Interviewer: An arginine on a helix sits amid the binding site on our target, the calponin-homology domain of Drosophila [F-actin]-monooxygenase Mical.

The target sequence is: LPQGATLLRWISAQLHSYQFIPELKEASDVFRNGRVLCALINRYRPDLIDYAATKDMSPVECNELSFAVLERELHIDRVMSAKQSLDLTELESRIWLNYLDQICDLFR

The starting antibody Fv is: VH: EVQLVQSGAEVKKPGASVKVSCKASGYIFRNHAIHWVRQAPGQGLEWIGGIVIIRDKPIYRRKFQGRVTMTADTSTSTVYMELSSLRSEDTAVYYCARQYLVAFNYWGQGTLVTVSS VL: DVQVTQSPSSLSASVGDRVTITCRSSQSLLSSDGKNLLSWYLHKPGKAPQLLIYEGSRRASGVPDRFSGSGSGTDFTLTISSLQPEDFATYYCMQYLYKRATFGQGTKVEIK

How does the binder meet that arginine?

Designer: Arg72 forms a salt bridge with L:Asp33 and lies against L:Leu37. H: and L: mark the binder's heavy and light chains, each numbered sequentially; unprefixed residues are the target's. All structures and outcomes here are computed predictions, not measurements.

Interviewer: Might H:p.Ala33Asp + H:p.Val52Ile + L:p.Ser32Tyr bind more poorly than the starting parent?

Designer: Yes, far poorer binding is expected, with no reliable pose. In the parent, H:Ala33 has no steady contact, H:Val52 rests on His75, and L:Ser32 hydrogen-bonds to Glu64 and Arg78. No single mutation can take the blame.

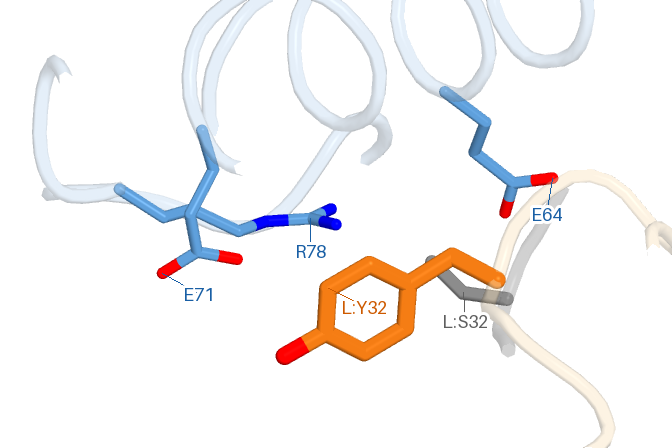
L:p.Ser32Tyr is shown with the old side chain gray, the new one orange, and target residues Glu64, Glu71 and Arg78 blue. Each close-up shows one of several predicted models, with close polar atoms joined by dashes; the discussion ignores those that don't recur across predictions.

Interviewer: How should H:p.Val52His rank against the parent?

Designer: Far below it in predicted binding. Valine offers His75 a compact, nonpolar surface. The larger, polar histidine may not fit there, and the design cannot be placed confidently.

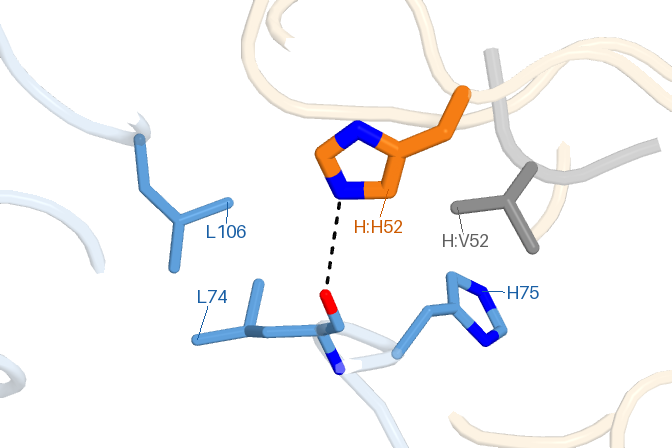
H:p.Val52His appears with Leu74, His75 and Leu106.

Interviewer: Is L:p.Asp33Asn worse at binding?

Designer: Yes, it is predicted to be far worse, and its placement is uncertain. Aspartate touches Ala68 and pairs with Arg72. Asparagine has a similar shape but no charge, suggesting that the salt bridge matters.

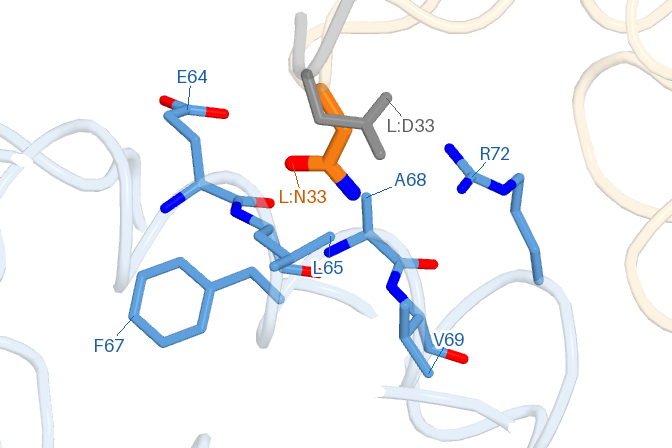
L:p.Asp33Asn is overlaid on the parent's pose near Leu65, Ala68 and Arg72.

Interviewer: Does H:p.Asn31Asp + H:p.Gln99Thr + L:p.Lys99Glu leave binding unchanged?

Designer: No, predicted binding falls sharply, leaving no dependable complex. The parent's H:Asn31 contacts Arg45, H:Gln99 hydrogen-bonds to the Arg72 backbone, and L:Lys99 forms a salt bridge with Asp77. Glutamate could repel Asp77, though its effect isn't isolated.

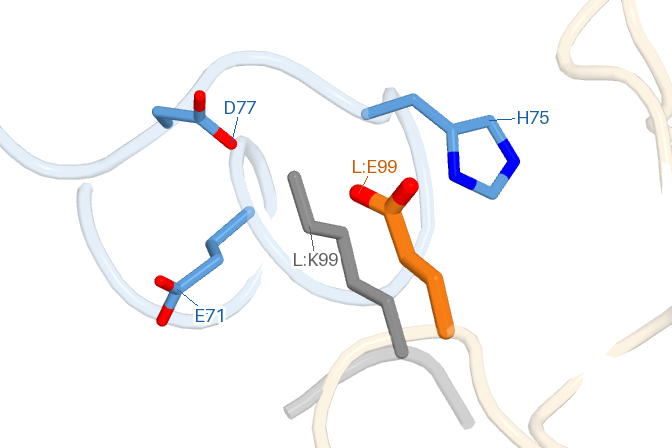
L:p.Lys99Glu appears with Glu71, His75 and Asp77.

Interviewer: Might H:p.Arg55Leu bind more poorly?

Designer: Yes, much poorer binding is expected. Arginine donates hydrogen bonds to Gln102 and the His75 backbone. Leucine's side chain can do neither, which may explain why no convincing pose emerges.

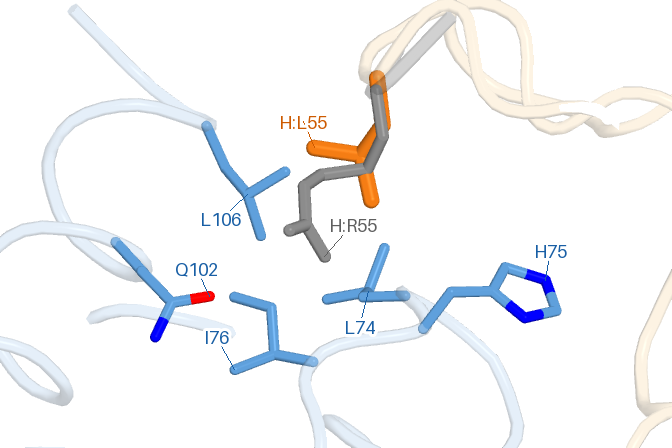
H:p.Arg55Leu is drawn with His75, Gln102 and Leu106.

Interviewer: Where should L:p.Ser32Trp rank?

Designer: Far below the parent, by prediction, with its docking unresolved. Serine's small hydroxyl links Glu64 and Arg78, and a bulky indole probably cannot fit that polar spot.

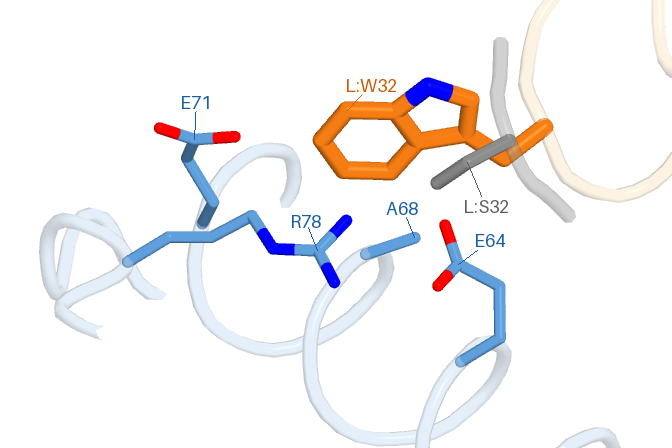
L:p.Ser32Trp appears with Glu64, Ala68 and Arg78.

Interviewer: Is H:p.Val102Ala worse at binding?

Designer: No, it's predicted to be better, and becomes the parent. Alanine gives up valine's packing against Arg72 but keeps the backbone hydrogen bond to Glu73, while H:Ile59 gains contact with His75. Less bulk may let the loop settle more comfortably.

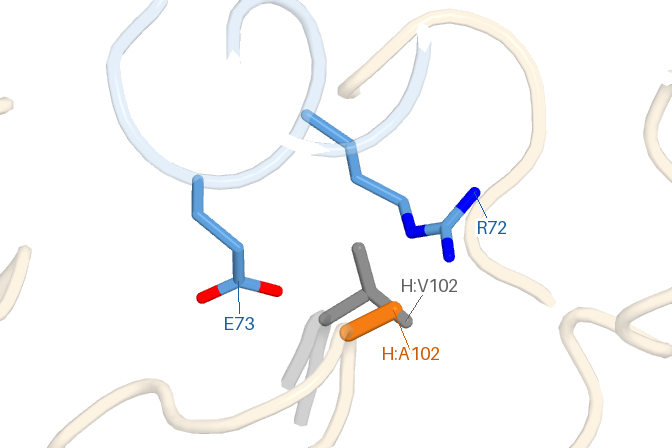
H:p.Val102Ala is drawn with Arg72 and Glu73.

Interviewer: Does H:p.Gln99Arg leave this new parent's binding unchanged?

Designer: No, predicted binding goes down. Glutamine's hydrogen bonds to Glu73 and the Arg72 backbone give way to a salt bridge with Glu73. Elsewhere, H:Leu101 loses its backbone bond to Glu73, L:Ser32 its bond to Arg78, and L:Lys99 its contact with Glu71. The longer side chain seems to pair charges at its neighbours' expense.

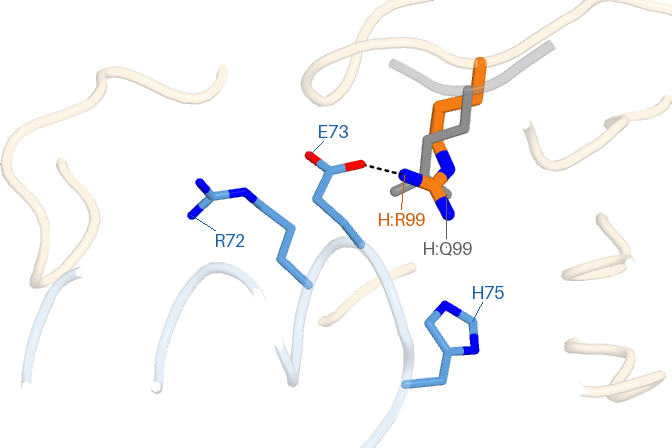
H:p.Gln99Arg appears with Arg72, Glu73 and His75.

Interviewer: Might L:p.Tyr98Asn bind more poorly?

Designer: No, similar binding is expected, and the parent stays. Neither side chain steadily touches the target, and a new packing contact between L:Ser32 and Glu64 brings no evident benefit.

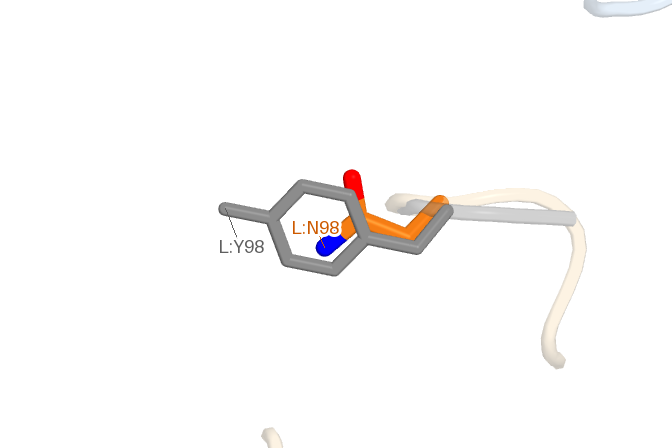
L:p.Tyr98Asn has no target residue close enough to draw.

Interviewer: How should H:p.Asn31Gly rank?

Designer: About level in predicted binding, so it isn't kept. Glycine retains the backbone hydrogen bond to Arg45 but loses asparagine's packing there. H:His32 now engages Arg45 and H:Val52 reaches Leu74, while L:Ser32 releases Arg78. These shifts may cancel out.

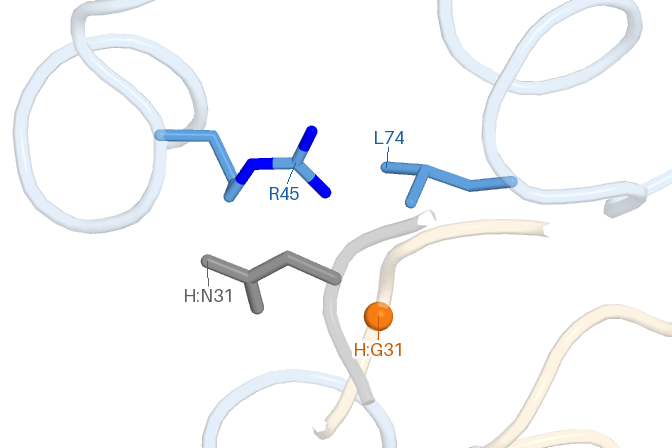
H:p.Asn31Gly is drawn with Arg45 and Leu74.

Interviewer: Is L:p.Ser31Trp worse at binding?

Designer: Yes, it is modelled as worse. Serine hydrogen-bonds to Arg72; tryptophan instead bonds to the Ala68 backbone and lies against Ala68, Glu71 and Arg72. However, H:Ile59 leaves His75 and L:Lys99 leaves Glu71, so accommodating the ring may disturb the wider fit.

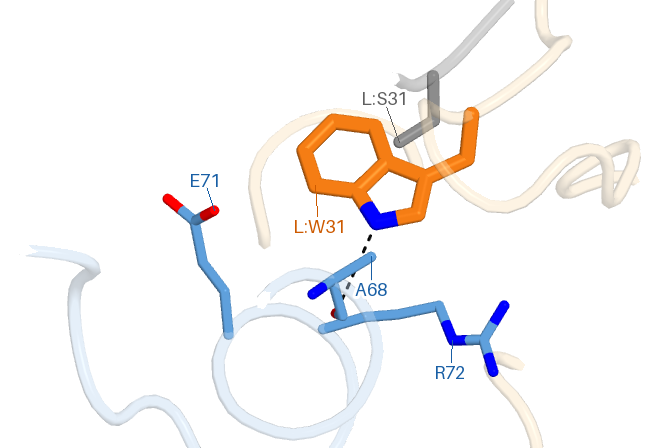
L:p.Ser31Trp appears with Ala68, Glu71 and Arg72.

Interviewer: Does H:p.Gln99Arg + L:p.Asp33Leu + L:p.Lys99Glu leave binding unchanged?

Designer: No, computed binding drops steeply, without a trustworthy pose. The first mutation is already unfavorable alone, and the others remove the charged partners of Arg72 and Asp77. Their shares cannot be separated.

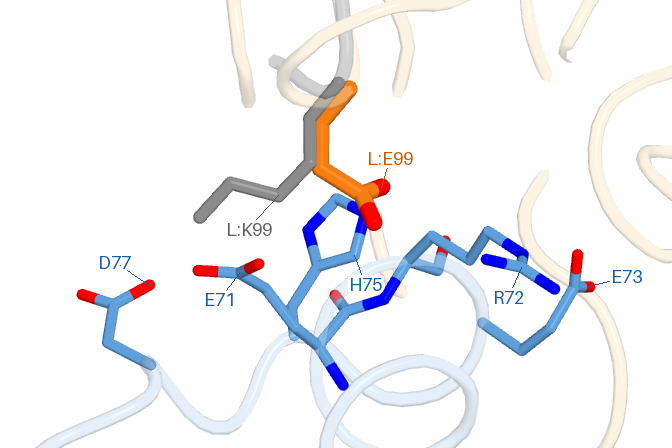
L:p.Lys99Glu is overlaid on the parent's pose near Glu71, His75 and Asp77.

Interviewer: Might L:p.Ser31Asn bind more poorly?

Designer: Yes, far poorer binding is expected, and no clear arrangement emerges. The larger amide may fit badly where serine bonds to Arg72, but the contacts don't explain why tryptophan costs less.

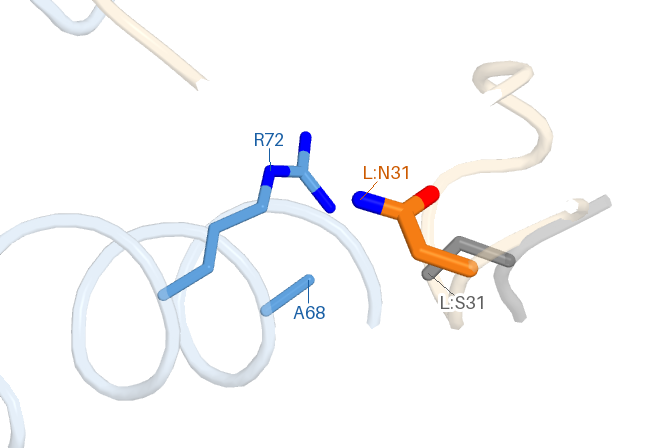
L:p.Ser31Asn is overlaid on the parent's pose beside Ala68 and Arg72.

Interviewer: How should H:p.His32Tyr + H:p.Tyr100Val + H:p.Ala102Gly rank?

Designer: Above the parent in predicted binding, so all three carry forward. Where histidine only grazes Arg45 and Asp47, H:Tyr32 reaches both with hydrogen bonds and rests against Arg45. H:Val100 still touches Asp47 but loses tyrosine's bond to its backbone, and H:Gly102 keeps the backbone bond to Glu73.

Elsewhere, H:Arg30 gains a bond to the Arg108 backbone, H:Val52 meets Leu74 and H:Leu101 meets Leu48, while L:Ser31 loses its bond to Arg72. A slimmer heavy-chain CDR3 may make room for the new tyrosine, but the credit belongs to the combination.

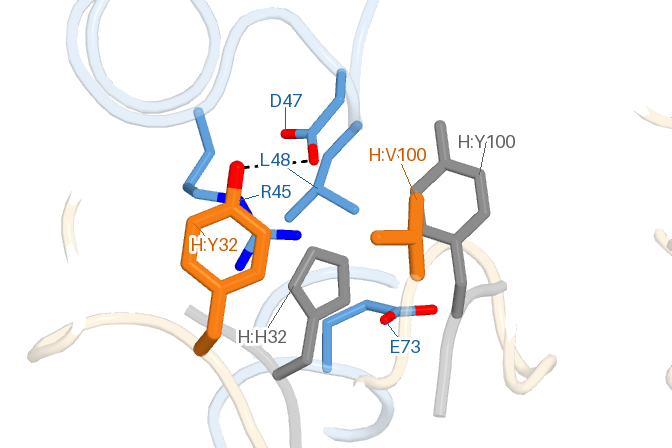
H:p.Tyr100Val + H:p.His32Tyr appears with Arg45, Asp47, Leu48 and Glu73.

Interviewer: Is H:p.Tyr32Trp + H:p.Gln99His + L:p.Tyr96Asp worse than that parent?

Designer: Yes, predicted binding is far worse, with no credible pose. The mutations replace H:Tyr32 at Arg45 and Asp47, H:Gln99 at Arg72 and Glu73, and the L:Tyr96 ring against Arg72. Altered hydrogen bonding or lost aromatic packing could be responsible.

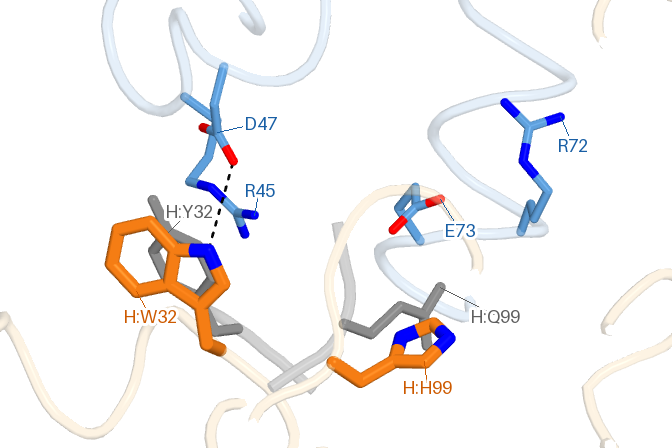
H:p.Tyr32Trp + H:p.Gln99His is drawn with Arg45, Asp47, Arg72 and Glu73.

Interviewer: Does H:p.Gln99Asp + H:p.Val100Trp + L:p.Lys35Glu leave binding unchanged?

Designer: No, expected binding falls a long way, and the pose becomes uncertain. Aspartate may repel Glu73, glutamine's partner, and tryptophan may crowd Asp47, where valine rests. L:Lys35 only skims Arg72, and an acid there doesn't rescue the combination.

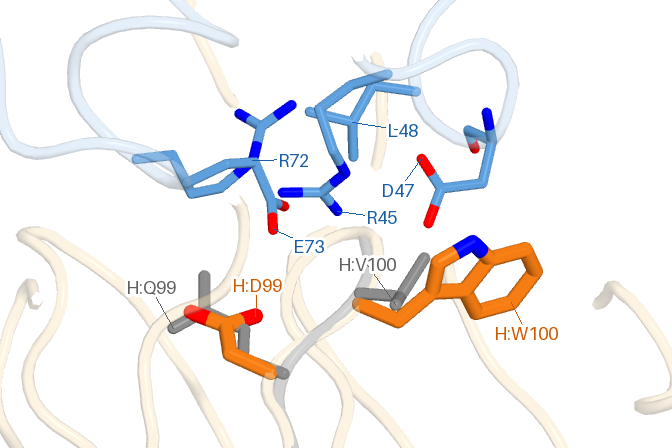
H:p.Gln99Asp + H:p.Val100Trp is overlaid on the parent's pose near Asp47, Arg72 and Glu73.

Interviewer: Might L:p.Ser31Ala bind more poorly?

Designer: No, it is expected to bind better, and is kept. Both this parent's serine and the alanine merely brush Arg72, so the contacts don't explain the gain. Perhaps alanine suits by staying small while shedding a hydroxyl that no longer bonds to the target.

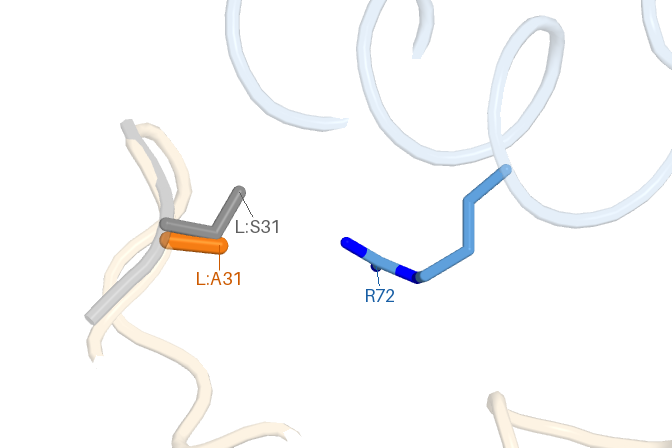
L:p.Ser31Ala appears beside Arg72.

Interviewer: Which design is best overall?

Designer: The one carrying H:p.His32Tyr + H:p.Tyr100Val + H:p.Val102Gly + L:p.Ser31Ala, predicted to bind far better than the start, with a confidently modelled interface.

Its sequence is: VH: EVQLVQSGAEVKKPGASVKVSCKASGYIFRNYAIHWVRQAPGQGLEWIGGIVIIRDKPIYRRKFQGRVTMTADTSTSTVYMELSSLRSEDTAVYYCARQVLGAFNYWGQGTLVTVSS VL: DVQVTQSPSSLSASVGDRVTITCRSSQSLLASDGKNLLSWYLHKPGKAPQLLIYEGSRRASGVPDRFSGSGSGTDFTLTISSLQPEDFATYYCMQYLYKRATFGQGTKVEIK

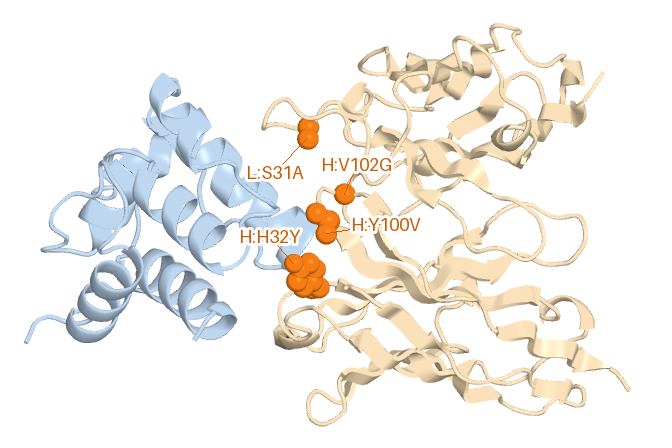
The whole complex shows the target pale blue, the binder pale orange, and side chains differing from the start as orange spheres.

Interviewer: What does this target want from a binder?

Designer: The predictions favor surrounding Arg72 with an acid at L:Asp33 and packing from L:Leu37 and L:Tyr96, while positive L:Lys99 pairs with Asp77. They favor hydrogen-bonding side chains of suitable reach: H:Gln99 for Glu73 and the Arg72 backbone, H:Arg55 for Gln102 and the His75 backbone, and L:Ser32 for Glu64 and Arg78. H:Tyr32 suits Arg45 and Asp47, at least alongside H:Val100 and H:Gly102.

Compact residues are preferred at H:Val52, against Leu74 and His75, at L:Ala31, and at H:Gly102, whose backbone joins that of H:Leu101 in holding Glu73. The predictions argue against adding bulk at these positions or L:Ser32, removing the charge that faces Arg72, and gaining a local contact at the cost of those around it.